Researcher: The target is Pal, the peptidoglycan-associated lipoprotein of Acidithiobacillus, and the binder is a nanobody. Both are numbered sequentially along the chains shown.

Target: MPQNLRVHFAFNSGAMDAQAQQIATQNAQFMVAHPHVQVRLEGNTDDRGTQEYNLALGEQRAETVKQFLQSQGVSAARISTVSFGKDNPLCTTNDSACWARNRRVDFVYSGGYNG

Starting nanobody: QVQLQESGGGLVQAGGSLRLSCAASGRTSSILISGWFRKAPGKEREFVAAIVMATGRTYYADSVKGRFAFSRDNAKNTVYLQMNSLKPEDTAVYYCVALAAPDPDSGDTEDTLYWGQGTQVTVSS

In silico complex, binder last:
Amino acid sequence: MPQNLRVHFAFNSGAMDAQAQQIATQNAQFMVAHPHVQVRLEGNTDDRGTQEYNLALGEQRAETVKQFLQSQGVSAARISTVSFGKDNPLCTTNDSACWARNRRVDFVYSGGYNG
Amino acid sequence: QVQLQESGGGLVQAGGSLRLSCAASGRTSSILISGWFRKAPGKEREFVAAIVMATGRTYYADSVKGRFAFSRDNAKNTVYLQMNSLKPEDTAVYYCVALAAPDPDSGDTEDTLYWGQGTQVTVSS
């Protein structure tokens, strides 16, 4: 299982930077090597704006990561997405460091290595 | 570099229907999320509806679920909001919005949220 199960996003962004792509590549390599593993990609936002808009942004983030995993050879059938919008925060302080931590997609694995 | 132009607003009786249109131009292939917000007098701007362009999945504010329907015509770069069973509390200026990815050649690293000028919807009792 990869050491890093989380990618981060800039403010109001669904695009993956180079660090996020490196992390996603490592996770894709793990999934290719372990064909029975399933992943759920959990999209998250900071707490600015409405939850409904943030649900859409979280979904876009998760979908961006899914499309990247598929480009690396992972079957769509092994990848599910969910968006939590702003309702699954890692922290709740009103500052840029906390907002940056919350702008993320988490990789949650099951099958083969879930245990 | 996305421009948004709303149309279709107007005056309608309670229980009636309107369809709003939002035509996008410019870097339309960069649009990740299209949506609608509204601003009523004396209230803060509120989210109405959004569509994630990659999946087609739609999200609605609880106040409009079952009455409003989001749709799109990708060939025309246009999204629509069908508003049925309209109520006086739906009276507002409706804004089309688009979240667009940065131009890879520009050096920008953040998505940009673009807004239209707004279209007035007035629902009389």
């Amino acid at each position: 299982m990869p050491q890093n199960l989380r990618v981060h996003f800039a403010f109001n962004s669904g695009a993956m930077d180079a660090q996020a792509q490196q992390i996603a590549t490592q996770n894709a390599q793990f999934m290719v090597a372990h064909p029975h593993v399933q992943v759920r990609l959990e999209g998250n936002t900071d707490d600015r704006g409405t939850q409904e808009y943030n649900l859409a942004l979280g979904e876009q983030r998760a979908e961006t990561v899914k499309q990247f995993l598929q480009s690396q050879g992972v079957s769509a059938a092994r990848i599910s997405t969910v968006s939590f919008g702003k309702d699954n925060p890692l922290c709740t302080t009103n500052d840029s460091a906390c907002w940056a931590r919350n702008r993320r997609v988490d990789f949650v694995y099951s099958g083969g290595y879930n245990g | 570099q996305v421009q948004l132009q709303e149309s279709g607003g107007g005056l309608v009786q309670a229980g009636g229907s309107l369809r709003l249109s939002c035509a996008a131009s410019g870097r339309t292939s960069s649009i990740l999320i299209s949506g609608w917000f509204r601003k009523a007098p004396g209230k803060e701007r509120e989210f109405v509806a959004a569509i994630v362009m990659a999946t087609g999945r739609t999200y609605y504010a609880d106040s409009v679920k079952g009455r409003f329907a989001f749709s799109r015509d990708n060939a025309k770069n246009t999204v629509y909001l069908q508003m049925n069973s309209l109520k006086p509390e739906d009276t507002a200026v409706y804004y089309c919005v688009a979240l667009a990815a940065p131009d890879p050649d520009s050096g920008d690293t953040e998505d940009t949220l673009y807004w239209g000028q707004g279209t007035q919807v007035t629902v009389s009792s």

Where is the site?

Modeller: It spans a helical stretch of the target, including Y53, A56, E59, Q60 and E63, and the loop from N12 to M16. The structures are computed rather than measured, as is every verdict on whether a change helps, harms or maintains binding. Each variant is compared with the parent sequence, meaning the best design so far.

Researcher: Does the D111I variant retain, exceed or fall short of the parent's binding?

Modeller: It is predicted to fall short. In CDR3, D111 rests against target S13 and hydrogen-bonds to the backbone of G14. Isoleucine's side chain cannot make that bond, which may be why the variant has no reliable pose.

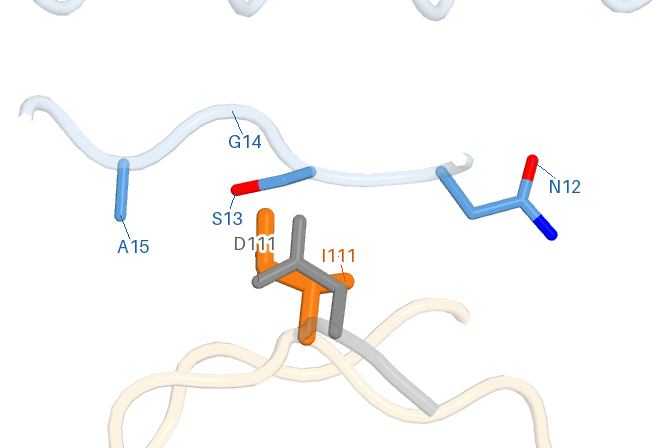
D111I near target N12, S13, G14 and A15, with the old side chain gray, the new one orange and target residues blue. These views use one predicted model apiece and draw its polar contacts as dashes; the text goes by what most predictions agree on, which may be fewer bonds.

Researcher: What do T109E and L113D together do to target engagement?

Modeller: Engagement is predicted to strengthen, so both CDR3 changes enter the parent sequence. Position 109 only grazes the target, at A10 before and A15 after. L113 brushes target N12 and Y53, whereas D113 hydrogen-bonds to N12. A carboxylate suits that amide, though neither change is isolated.

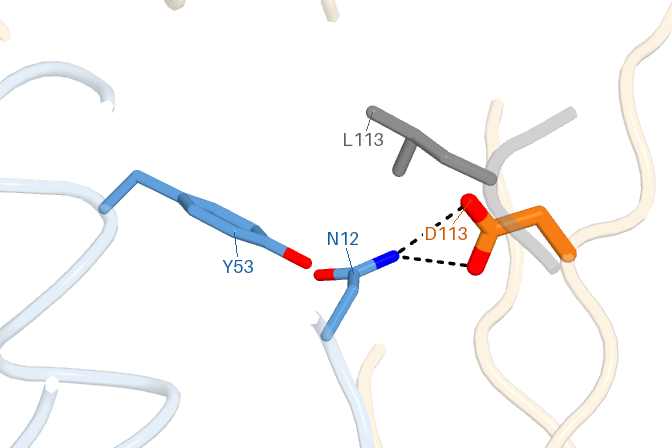
L113D beside target N12 and Y53.

Researcher: Would I regret ordering D111T, binding-wise?

Modeller: Probably; predicted binding gets worse. In this parent, D111 hydrogen-bonds to target S13 and the backbones of G14 and A15. With threonine, no pose is dependable. Since isoleucine also falls short, the loop seems to favor a carboxylate here, which can accept several hydrogen bonds at once.

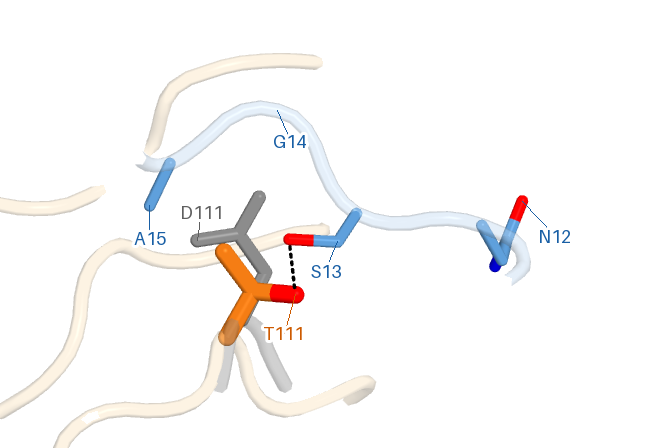
D111T with target N12, S13, G14 and A15.

Researcher: Would you expect T55H with Y59P to loosen the binder's hold?

Modeller: Yes, the modelled hold loosens greatly, leaving no trustworthy pose. Both CDR2 residues hydrogen-bond to target E59 in the parent. T55 also lies against E63, and Y59 against L55 and A56. Histidine is bulkier than threonine, while proline removes the aromatic ring and constrains the backbone. Either could be responsible.

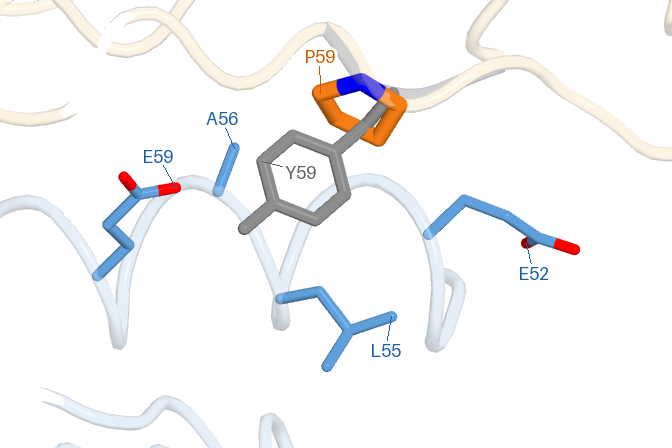
Y59P, laid onto the parent's pose, with target E52, L55, A56 and E59.

Researcher: Is the variant with Y59P and P102R predicted to bind more strongly?

Modeller: No, it is predicted to bind far more weakly, and its placement is uncertain. P102 in CDR3 only skims target A15, while Y59 has substantial contact with the helix. Y59P is common to this variant and the previous one, making it the likelier cause, though it is not tested alone.

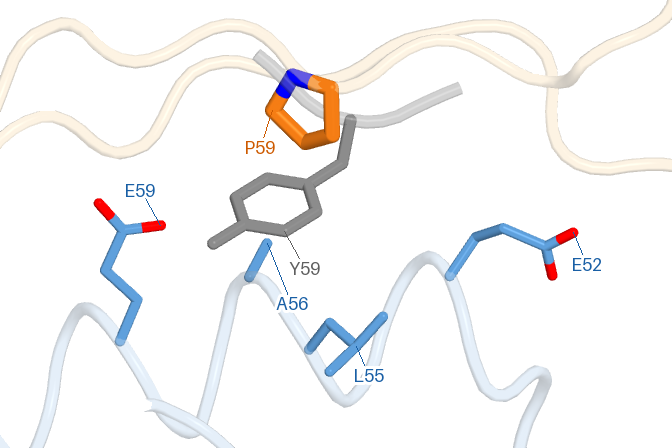
Y59P near target E52, L55, A56 and E59.

Researcher: How does R57F compare with the parent sequence?

Modeller: Its predicted binding falls far short, with no convincing pose. R57 in CDR2 lies against target E59 and forms a salt bridge with it. Phenylalanine offers that carboxylate neither charge nor hydrogen bonds, so the pairing appears important.

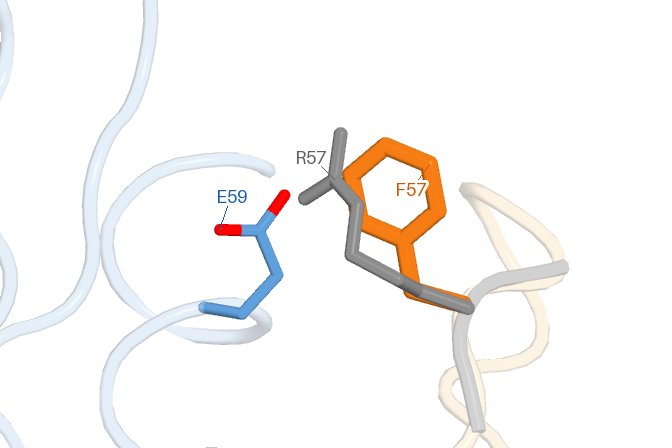
R57F beside target E59.

Researcher: What do you predict for engagement with L32G and P102Y?

Modeller: Probably much stronger engagement, and both changes are carried forward. L32 in CDR1 presses against target Q60, which glycine hardly reaches. Y102 has no consistent contact where proline skimmed A15. Elsewhere, binder L99 now meets target N12, while D111 loses its packing against S13 and its bond to G14. These contacts don't readily explain the gain. The loops may settle differently, but neither change can be credited alone.

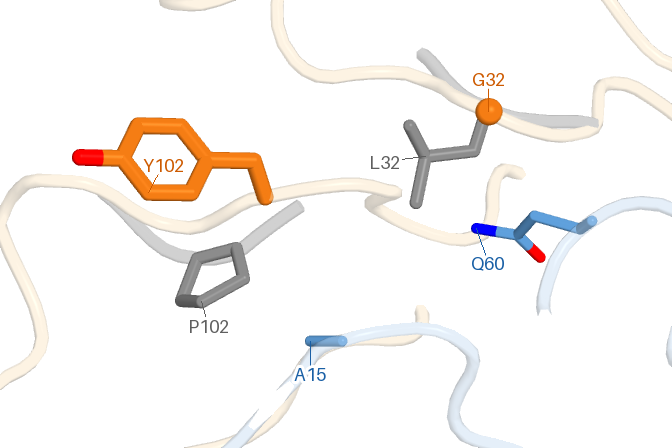
L32G and P102Y with target A15 and Q60.

Researcher: Would G32S with Y59L be an order I'd regret?

Modeller: Probably; computed binding is far worse, and no pose is reliable. Serine adds a side chain where G32 just brushes target Q60. Leucine replaces Y59's flat ring against target L55, A56 and E59, and cannot hydrogen-bond to E59. The two effects cannot be separated.

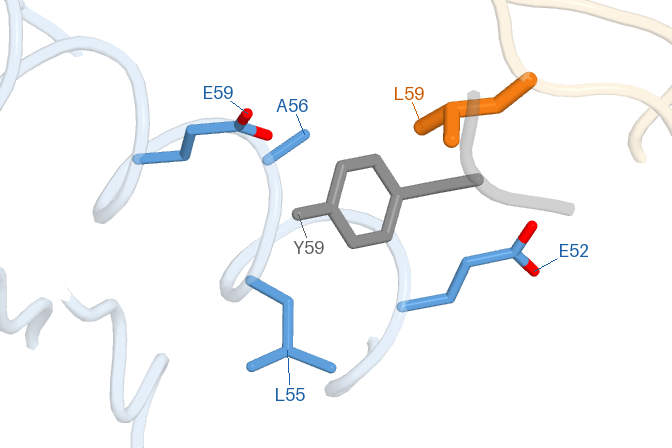
Y59L with target E52, L55, A56 and E59.

Researcher: Should V52Y with Y59F loosen the hold?

Modeller: Yes, the predicted hold is far looser, and the binder cannot be placed with confidence. V52 in CDR2 fits against target A56 and E59, where tyrosine may be too large. Phenylalanine at binder position 59 keeps the ring but drops the hydroxyl that bonds to target E59. This pair alone cannot say which matters.

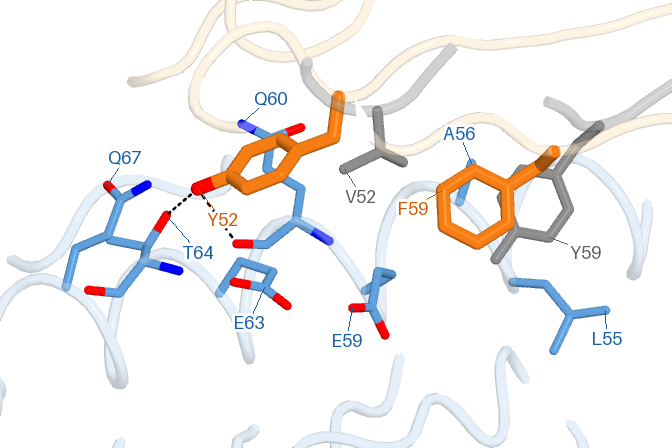
V52Y and Y59F with target L55, A56, E59, Q60, E63, T64 and Q67.

Researcher: Is the I33L variant predicted to bind more strongly?

Modeller: Yes, it is, and L33 joins the parent sequence. Both side chains at this CDR1 position lie against target A56 and Q60, and binder T112 gains contact with target A15. Leucine is the same size but branches farther from the backbone, so it may simply fit better.

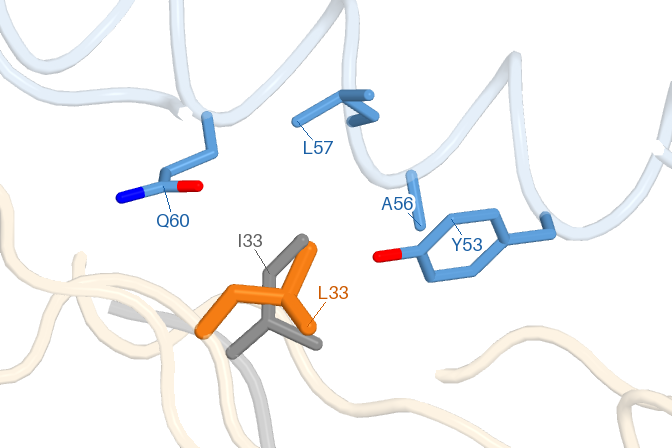
I33L near target Y53, A56, L57 and Q60.

Researcher: Does Y59F alone retain, exceed or fall short of the parent's binding?

Modeller: It is predicted to roughly retain it, and the parent keeps tyrosine. The ring still covers target L55, A56 and E59, although the hydrogen bond to E59 is gone. The ring therefore seems to matter more than the hydroxyl, which points toward V52Y as the problem in the earlier pair.

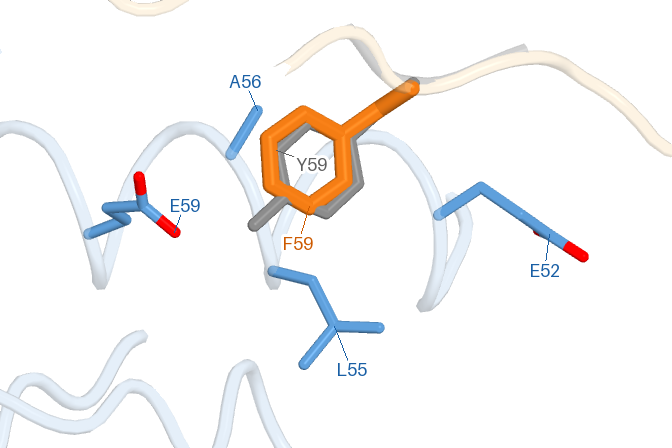
Y59F with target E52, L55, A56 and E59.

Researcher: What is the consequence of V52G for engagement?

Modeller: Predicted engagement is weaker. Valine sits against target A56 and E59, whereas glycine loses A56 and only grazes E59. Removing the side chain probably leaves a gap against the helix.

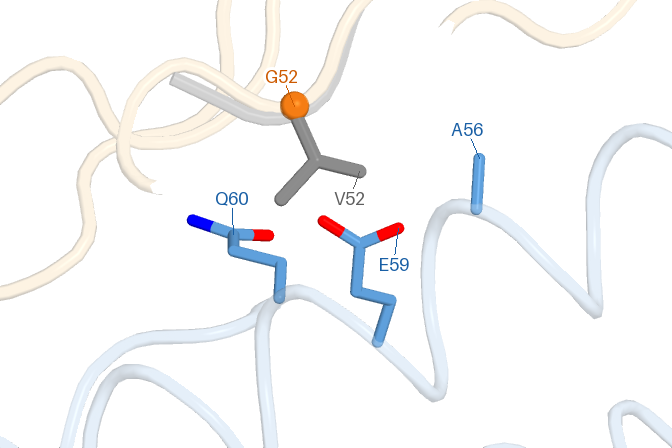
V52G beside target A56, E59 and Q60.

Researcher: Is V52F something I'd regret ordering?

Modeller: Probably; modelled binding gets far worse, with no credible pose. Phenylalanine is hydrophobic like valine, but likely too big for the space by target A56 and E59. Taken with the glycine and tyrosine variants, this suggests the position needs a compact side chain that just fills it.

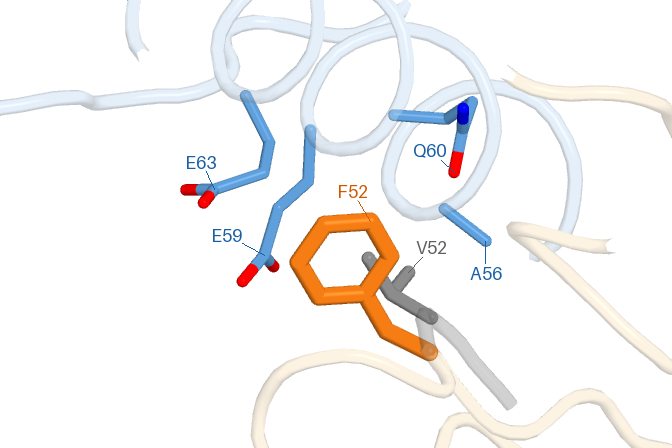
V52F with target A56, E59, Q60 and E63.

Researcher: Would you expect Y102R with S106R to loosen the hold?

Modeller: No, the predicted hold is about the same, so the parent stays. In this parent, Y102 lightly touches target A15, M16, T64 and Q67, while R102 brushes only A15. S106 skims target A18, and R106 has no lasting contact. Both CDR3 positions seem peripheral, and neither arginine finds a salt-bridge partner on the target.

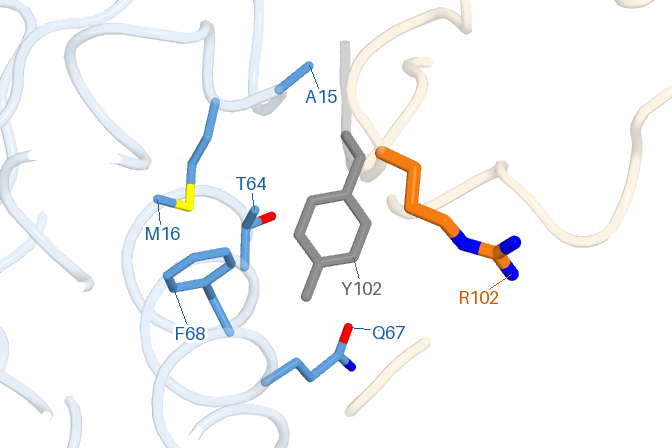
Y102R near target A15, M16, T64, Q67 and F68.

Researcher: Is G32Y with Y59F predicted to bind more strongly?

Modeller: No, it is predicted to bind far more weakly. Where glycine grazed target Q60, Y32 lies against G14 and Q60 and hydrogen-bonds to the G14 backbone. F59 keeps the ring's contacts but not the bond to target E59. The pose shifts, and binder V52 gains contact with Q60. However, binder A54 leaves target E63, A100 loses its backbone bond to Q60, and T112 its bond to S13. Since Y59F alone is about neutral, the bulk at position 32 probably displaces the binder.

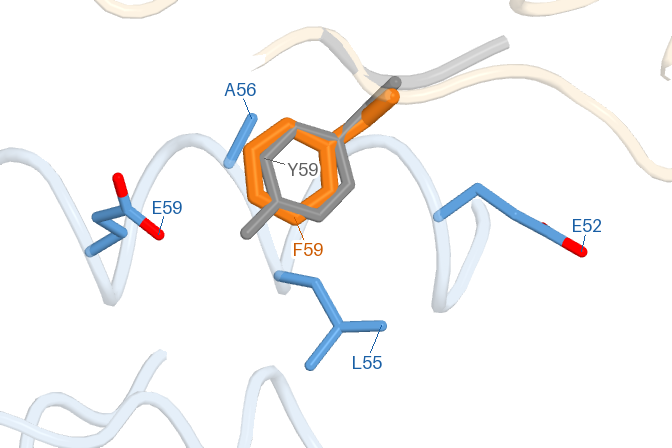
Y59F alongside target E52, L55, A56 and E59.

Researcher: Where does L33W with A54N stand against the parent sequence?

Modeller: It falls far short in predicted binding. W33 keeps leucine's contacts with target A56 and Q60 and adds Y53. In CDR2, N54 keeps alanine's contact with target E63 and adds a hydrogen bond to it. Yet binder D113 loses its bond to target N12. The larger side chains may disturb the fit elsewhere, though either change could be the cause.

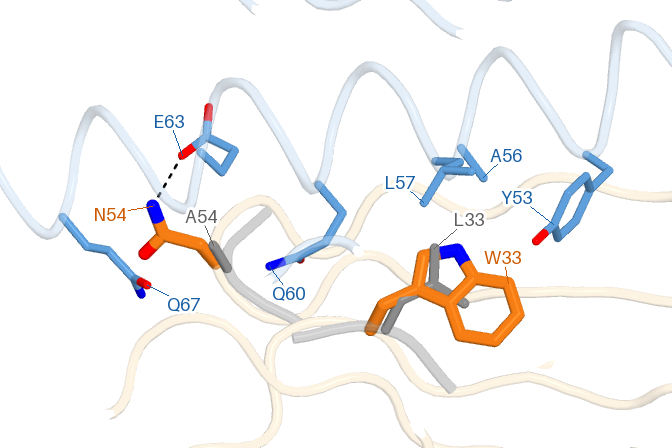
L33W and A54N with target Y53, A56, L57, Q60, E63 and Q67.

Researcher: What do you predict for L99N with Y102N?

Modeller: Probably weaker engagement. In CDR3, L99 rests against target N12, whereas N99 hydrogen-bonds to its backbone. N102 still brushes target A15 and M16, but no longer T64 or Q67. The pose moves, costing binder T112 its contacts with target S13 and A15, and D113 its bond to N12. The new bond apparently cannot offset those losses, whichever change causes them.

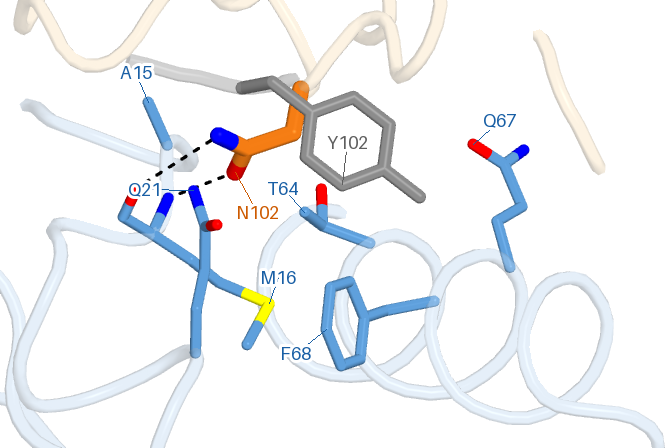
Y102N near target A15, M16, Q21, T64, Q67 and F68.

Researcher: Which design is best overall?

Modeller: The one carrying L32G, I33L, P102Y, T109E and L113D. It is predicted to bind far better than the starting nanobody, with a confidently modelled interface.

Final nanobody: QVQLQESGGGLVQAGGSLRLSCAASGRTSSIGLSGWFRKAPGKEREFVAAIVMATGRTYYADSVKGRFAFSRDNAKNTVYLQMNSLKPEDTAVYYCVALAAYDPDSGDEEDTDYWGQGTQVTVSS

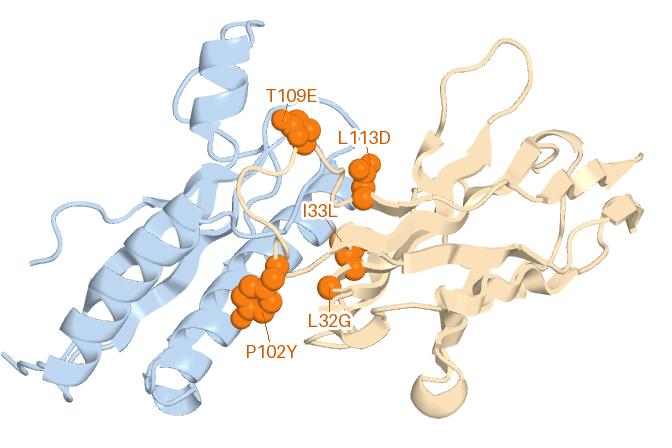
The whole final complex, with the target pale blue, the binder pale orange and side chains that differ from the start as orange spheres.

Researcher: What does this target want from a binder?

Modeller: Along the helix, the predictions favor a positive charge and close-fitting nonpolar side chains. Binder R57 pairs with target E59, which T55 also hydrogen-bonds. Compact V52 and L33 flank target A56, and an aromatic ring at binder position 59 covers L55 and A56, its hydroxyl apparently optional. Framework F37 and F47 meet target Y53, though neither is varied.

At the target's loop, they favor binder L99 against N12, with hydrogen bonds from D113 to N12 and T112 to S13. Aspartate beats isoleucine and threonine at position 111 in the early parents, although its contacts later fade. Glycine at 32 belongs to the largest gain, but shares the credit with P102Y.

The predictions argue against losing the charge at 57, emptying or enlarging 52, and adding bulk at 32. Variants with proline or leucine at 59, or tryptophan at 33, also fare poorly, though always with a second change. Avoid judging a side chain by its new contacts alone, since they can come at the cost of the hydrogen bonds to the target's loop.